# A minibinder for a bacterial peptidyl-prolyl cis-trans isomerase

The binder covers a largely aromatic and aliphatic pocket on a bacterial peptidyl-prolyl cis-trans isomerase, together with a charged rim and a neighbouring loop rich in glycine and proline.

Target sequence: MQELQVEKTQHGQGVQAEKGKMVRVHYVGMLQDGTKFDSSRDRGEPIEFPLGVGYVIPGWDQGIAQLRVGDHARLTIPPHLGYGAGGVPGAIPPNATLIFDVELVDVR

Starting binder, a helical protein of 80 residues: DLVEAVKRRLERIREYKGSPLLFNIVERVVRRYIRRGDLERLAEIMEEQVRIFRGLEGFTAEDMRVLERLMRLVVAAARQ

Modelled complex:
């Protein structure tokens, strides 16, 4: 059984992420072979979304909820908590395990 | 130009509270295939992506209309 894995790689001292709050997250998304499919750092700004309400894949909602501002973490996301059997055409194959290196930048 | 038009349309989709993570990935794919000049393959990719988008929870009818217009624009550009 594949489960979400959350490895904190740097520890922050800021506000705990909380369901219903707006979060700002920097990320690099990769396939298991290391192929990058997206990065907020390439764009120079984090993405912003309401946490825990399904605006992002379930692996993000569950994983980022465990972080506080300043944390860096690696999320290993099984397909059923990611993009599933559909994937994302041209970027993520069907049934892919996803690796995200994330930084929780802000909670509002 | 087509790249900028596509980018502006994708940004509008994000304004309608679609999945910002997913839409960022889609924008990256669209830009890559436009730069390669492989517009027929891009059209195939976008058709499949629209099918996937229709299955997302929380995706409103308004979001779908914006996305469908964008997809038709990209497909039309691919057929020129």
């Amino acid at each position: 059984m594949q489960e979400l894995q959350v490895e904190k790689t740097q520890h922050g001292q800021g506000v705990q992420a909380e369901k219903g709050k707006m979060v700002r997250v920097h990320y690099v998304g990769m396939l298991q072979d290391g192929t990058k499919f997206d990065s907020s750092r390439d764009r120079g700004e984090p993405i912003e979304f309401p946490l825990g309400v399904g605006y992002v894949i379930p692996g993000w909602d569950q994983g980022i909820a465990q972080l506080r501002v300043g944390d860096h973490a690696r999320l290993t996301i099984p397909p059923h908590l990611g993009y599933g059997a559909g994937g994302v055409p041209g970027a993520i194959p069907p049934n892919a395990t996803l690796i995200f290196d994330v930084e929780l930048v802000d909670v509002r | 130009d087509l790249v900028e038009a596509v980018k502006r349309r994708l940004e509008r989709i994000r304004e309608y509270k679609g999945s910002p993570l997913l839409f960022n990935i889609v924008e990256r794919v669209v830009r890559r295939y436009i730069r390669r000049g492989d517009l027929e393959r891009l059209a195939e990719i976008m058709e499949e992506q629209v099918r996937i988008f229709r299955g997302l929870e929380g995706f409103t009818a308004e979001d779908m209309r914006v996305l469908e217009r964008l997809m038709r624009l990209v497909v039309a550009a691919a057929r020129q």

On the target, Tyr27, Ile47, Val56, Ile57 and Trp60 line the pocket, with Phe37 and Tyr83 alongside. Lys36, Asp38, Asp42 and Arg43 form the rim, and the loop runs from Gly86 to Ile92. The binder lays its second helix across the pocket and rim, and its third against the loop.

All structures and outcomes here are computed, with each design judged by its predicted interface, and nothing is measured. Each mutant is built from and compared with the current lead, which begins as the starting design.

## Ile25Tyr

Binder Ile25, in the second helix, rests against the target's Phe37, Asp38, Tyr83 and Val88. Putting tyrosine here is expected to hurt badly. The mutant has no reliable docked position, so its contacts are unknown. The site probably fits isoleucine too closely to accept a long, rigid ring.

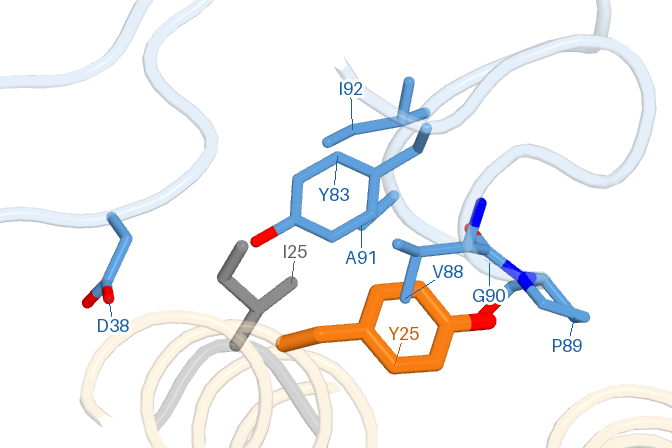
Ile25Tyr is overlaid on the earlier pose near target Asp38, Tyr83 and Val88, with the old side chain gray, the new one orange and target residues blue. The close-ups each come from a single predicted structure, whose polar contacts are dashed; only those that persist from model to model count as bonds in the text.

## Asn24Tyr and Arg28Glu

Both binder positions face the rim. Asn24 touches target Arg43, while Arg28 lies on Asp38, forms a salt bridge with Asp42 and sits near the like-charged Lys36. The pair is expected to hurt, and the binder's placement becomes uncertain. Glutamate would trade the salt bridge for repulsion from the aspartates, although the bulky tyrosine could also be responsible.

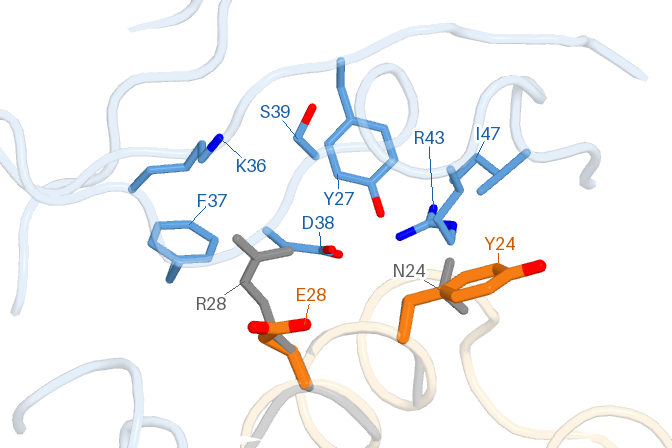
Asn24Tyr and Arg28Glu are shown with target Tyr27, Lys36, Asp38 and Arg43.

## Leu21Tyr

Binder Leu21 reaches from the second helix into the pocket, meeting target Tyr27, Ile47, Val56, Ile57 and Trp60. A large loss is expected with tyrosine, and no convincing complex emerges. Even a pocket lined with aromatics may lack room for another ring, and burying a hydroxyl is costly without a hydrogen-bond partner.

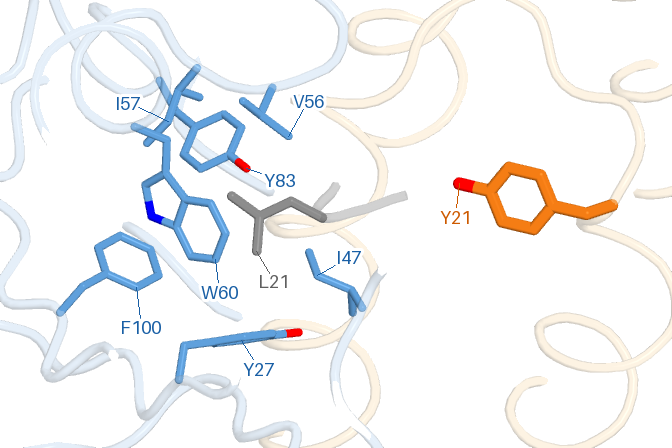
Leu21Tyr is superimposed on the earlier pose among target Tyr27, Ile47, Val56 and Trp60.

## Arg9Phe

Arg9, in the binder's first helix, has no lasting contact with the target. Phenylalanine is expected to make no real difference. It finds no steady partner either, which probably explains why such a large chemical change matters so little. Arg9 stays.

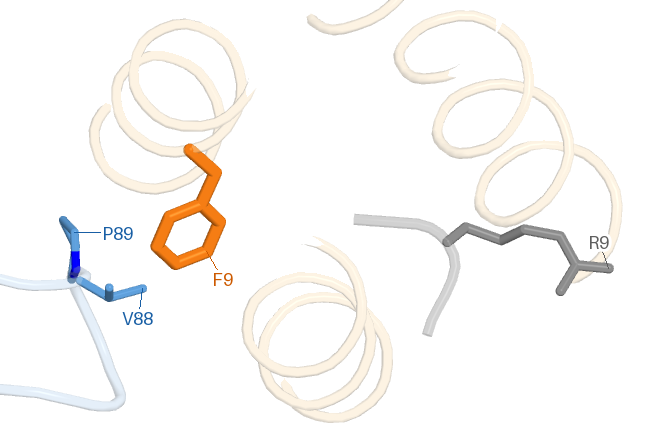
Arg9Phe appears with target Val88 and Pro89, the old binder overlaid on the new pose.

## Arg32Asn and Ile45Phe

Binder Arg32 hydrogen-bonds to the backbone of target Gly90, and Ile45, in the third helix, lies against target Pro89. Together these substitutions are expected to hurt severely, leaving the docking unresolved. Asparagine may be too short to reach the backbone, or phenylalanine may crowd the loop; this mutant cannot separate the two.

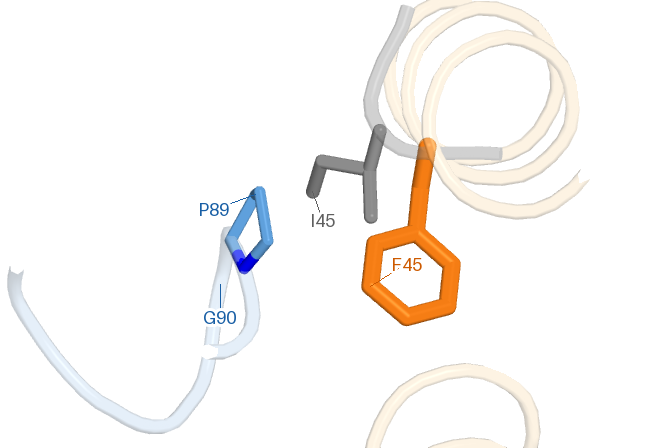
Ile45Phe is shown beside target Pro89 and Gly90.

## Leu21Gly

This substitution removes the binder side chain that sits against target Tyr27, Trp60 and their pocket neighbours. It is expected to do major harm, and the prediction settles on no clear arrangement. Glycine would leave the pocket empty and could loosen the helix. Together with the tyrosine result, this suggests a need for a medium-sized hydrophobic group.

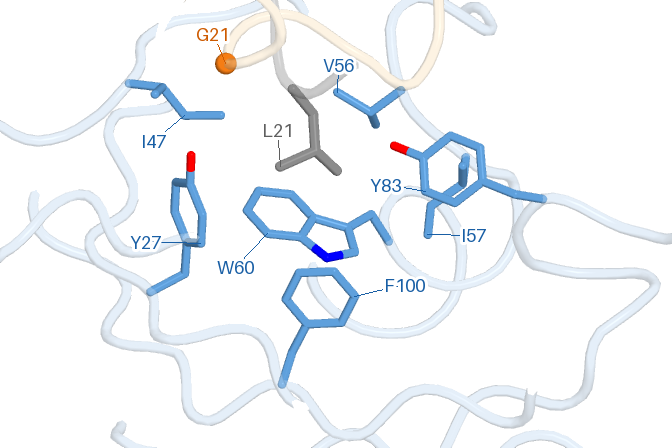
Leu21Gly is placed on the earlier pose, with target Tyr27, Ile57, Trp60 and Phe100.

## Ile25Glu and Ile45Ala

Binder Ile25 contacts the patch around target Phe37 and Asp38, and Ile45 contacts target Pro89. Replacing both is expected to hurt greatly. No trustworthy pose remains, but the chemistry offers two explanations. Glutamate brings negative charge into a mostly nonpolar site beside an aspartate, and alanine offers the proline less surface.

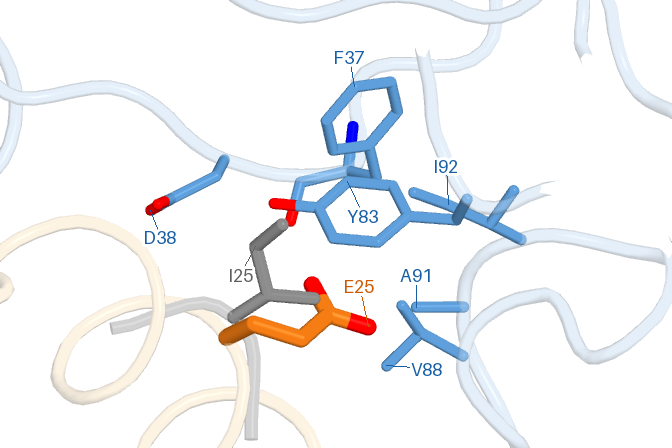
Ile25Glu is overlaid on the earlier pose near target Phe37, Asp38 and Tyr83.

## Val29Tyr

From the binder's second helix, Val29 meets the target loop at Gly90 and Ala91. Tyrosine is expected to be much worse, and where this mutant would sit is unclear. Such small target residues let a helix approach closely, so a large side chain plausibly pushes the partners apart.

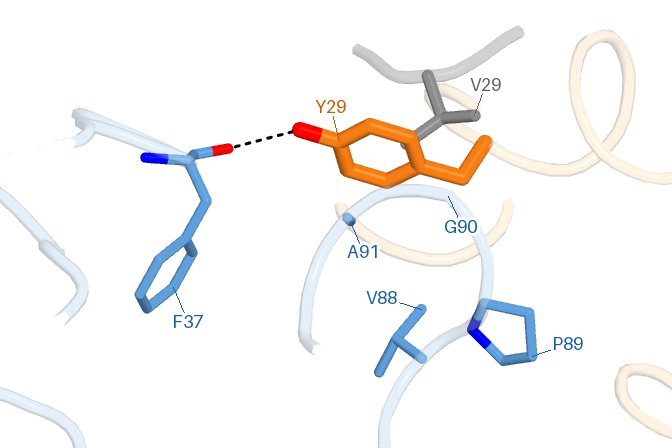
Val29Tyr is shown with target Pro89, Gly90 and Ala91.

## Ile25Phe

Phenylalanine replaces the binder isoleucine that touches target Phe37, Asp38, Tyr83 and Val88. The substitution is expected to hurt heavily, with no dependable model of the complex. Since phenylalanine is tyrosine without the hydroxyl, ring size or shape is the likelier problem in both mutants.

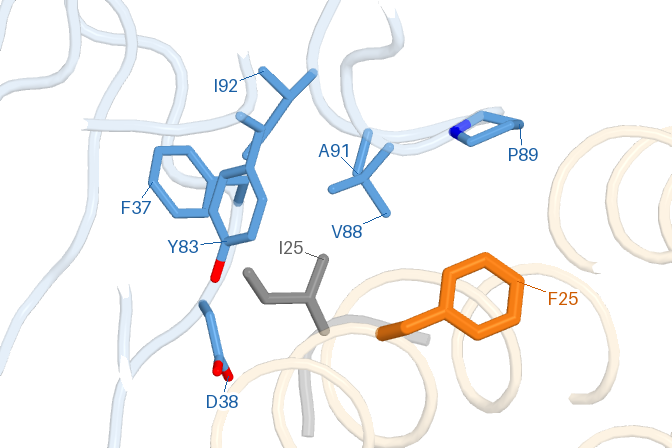
Ile25Phe is superimposed on the earlier pose among target Phe37, Tyr83 and Val88.

## Ile45Val and Glu48Gly

Binder Ile45 and Glu48, about a helical turn apart, both lean on target Pro89. Trimming them is expected to hurt, and the resulting pose is doubtful. Both substitutions take away surface that covers the proline, and glycine may also destabilize the helix, but their separate effects are unknown.

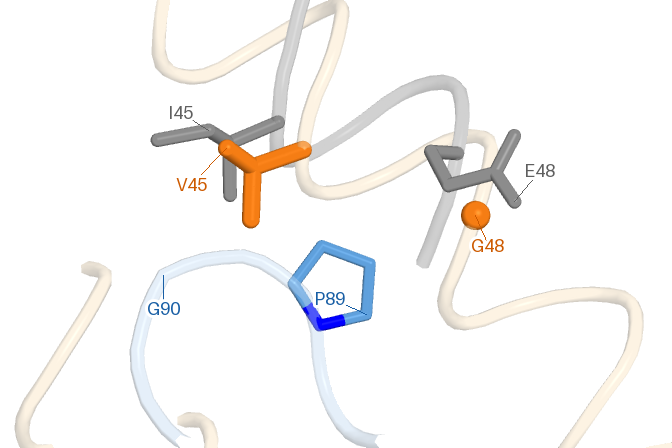
Ile45Val and Glu48Gly appear next to target Pro89 and Gly90.

## Glu48Tyr

Here binder Glu48, which touches target Pro89, changes alone. Tyrosine is expected to hurt, and the binder cannot be placed with confidence. Aromatic rings often stack well on proline, but this position may suit a flexible chain that can lie against the loop while keeping its charged tip in water.

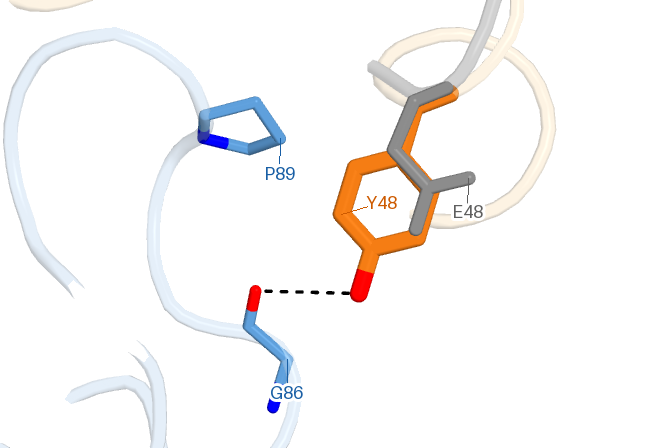
Glu48Tyr is shown near target Gly86 and Pro89.

## Ser19Thr

Ser19, in the loop before the binder's second helix, only grazes target Tyr55. Threonine is expected to neither help nor hurt. Its contact is just as faint, although binder Ile45 now also meets target Gly90. An extra methyl group at the edge of the interface apparently adds little, and Ser19 is retained.

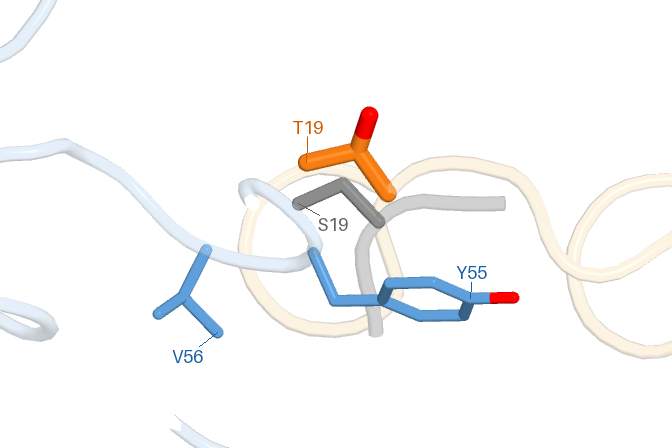
Ser19Thr is shown beside target Tyr55 and Val56.

## Ile52His

Ile52, in the binder's third helix, sits against target Gly86 and Pro89. Histidine is expected to help substantially, and this mutant becomes the current lead.

His52 keeps the Gly86 contact, gives up Pro89 and hydrogen-bonds to the backbone of target Gly87. Binder Arg28 and Gln49 gain hydrogen bonds to the backbones of target Phe37 and Pro89, respectively, and Ile45 reaches Gly90. Meanwhile, binder Leu22 loses target Tyr83, and Ile25 loses Val88. Glycine-rich loops expose their backbone to polar partners, so the gain may come from the new hydrogen bonds and a small shift in seating.

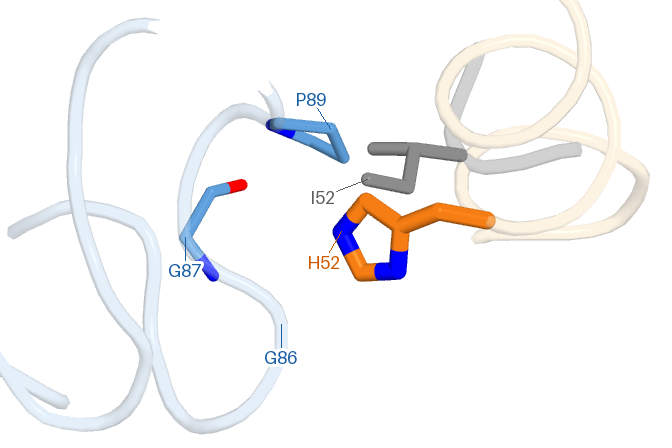
Ile52His is shown with target Gly86, Gly87 and Pro89.

## Glu47Arg

In the current lead, which carries His52, binder Glu47 lies in the third helix without a steady target contact. Reversing its charge is expected to hurt a great deal. Arg47 has no steady contact either. Elsewhere, binder Pro20 loses target Tyr55 and Leu21 loses target Ile47, while Ile25 regains Val88. These shifts do not clearly explain so large a loss; altered charge balance within the binder is one possibility.

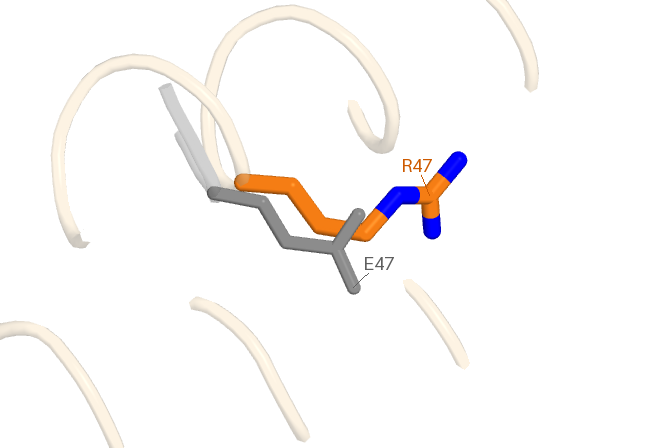
Glu47Arg is shown with no target residue close enough to draw.

## Ile25Val

Binder Ile25 now contacts target Phe37, Asp38 and Tyr83, and valine shortens it by one carbon. This is expected to hurt sharply, and the docking becomes unreliable. With a smaller side chain faring poorly as well as larger ones, the site appears to need a close match to isoleucine's shape.

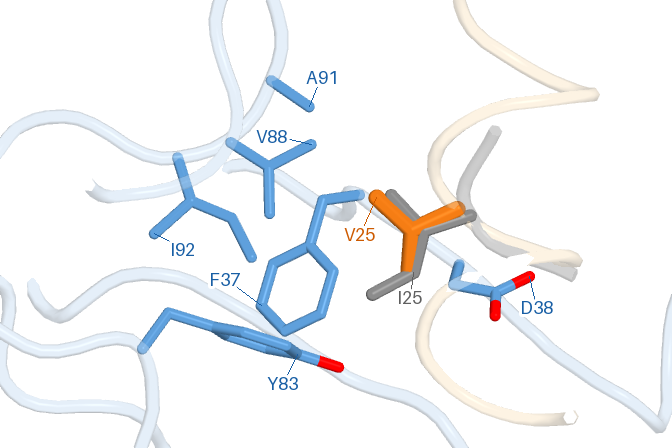
Ile25Val appears among target Phe37, Asp38 and Tyr83.

## Leu21Gly and Asn24Tyr

In the current lead, binder Leu21 fills the pocket and also reaches target Phe100, while Asn24 hydrogen-bonds to target Tyr27 and touches Arg43. A large setback is expected from the pair, which yields no credible pose. Leu21Gly alone does similar harm in the starting design and could account for this, so little can be concluded about Tyr24.

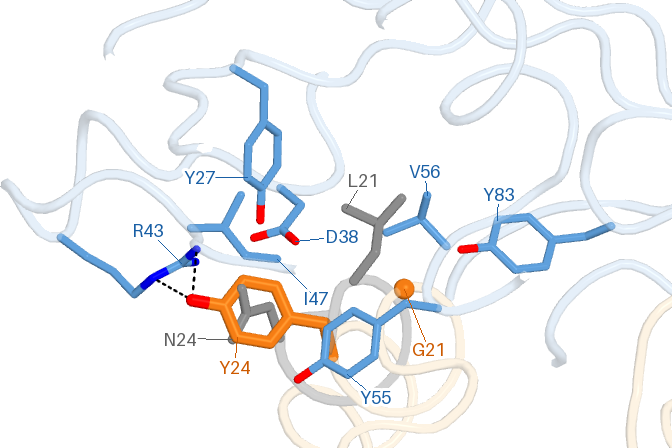
Leu21Gly and Asn24Tyr are shown with target Tyr27, Arg43, Ile47 and Val56.

## His52Ile and Arg69Glu

Binder His52 touches target Gly86 and hydrogen-bonds to the Gly87 backbone, while Arg69, in the fourth helix, has no steady target contact. The combination is expected to help, and it becomes the current lead.

The restored Ile52 lies against Gly86 and Pro89, and binder Leu22 recovers target Tyr83. Glu69 stays clear of the interface. Since histidine outperforms isoleucine when Arg69 is present, the reversion alone is an unlikely cause. The contacts do not explain the gain, though Glu69 might act through the binder's fold or overall charge. His52 with Glu69 remains untested.

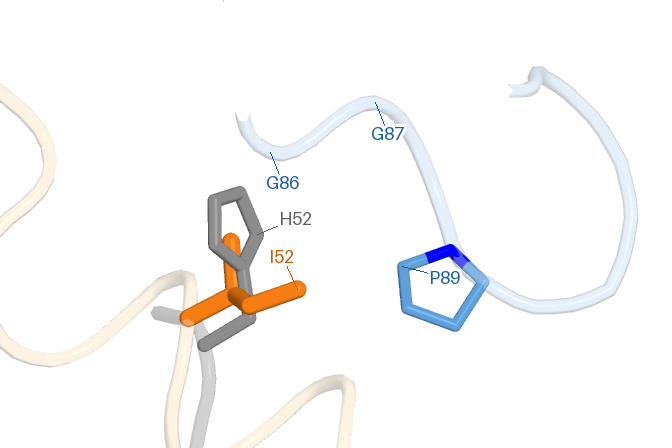
His52Ile is shown beside target Gly86, Gly87 and Pro89.

## The resulting design

The His52Ile and Arg69Glu mutant is the best design overall: DLVEAVKRRLERIREYKGSPLLFNIVERVVRRYIRRGDLERLAEIMEEQVRIFRGLEGFTAEDMRVLEELMRLVVAAARQ

With position 52 back to isoleucine, it differs from the start only by Arg69Glu. Its interface is confidently modelled and predicted to be far better than the starting one. Because the sole substitution makes no steady target contact, the mechanism is uncertain.

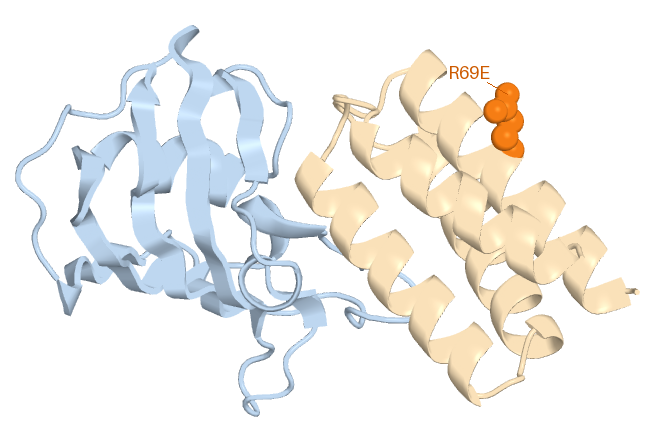
The final complex shows the target in pale blue, the binder in pale orange and the side chain that differs from the start as orange spheres.

## What this target wants from a binder

The predictions favor closely fitting aliphatic side chains on the binder's second helix: leucine at 21 for the pocket around target Trp60, isoleucine at 25 against Phe37 and Tyr83, and a compact valine at 29 against Gly90 and Ala91. They disfavor the aromatic rings tried at these positions, as well as shrinking 21 or 25.

The modelled interface also uses polar binder residues, with Asn24 bonding to target Tyr27, Arg28 to Asp42 and the Phe37 backbone, and Arg32 to the Gly90 backbone. Keeping them looks prudent, although each is changed only alongside another substitution.

On the binder's third helix, the predictions favor keeping target Pro89 covered by Ile45, Glu48 and Gln49, and avoiding tyrosine at 48. Position 52 can offer either isoleucine for packing or histidine for a backbone hydrogen bond, with histidine ahead in the only direct comparison. Away from the interface, they favor glutamate over arginine at binder positions 47 and 69, for reasons the contacts leave open.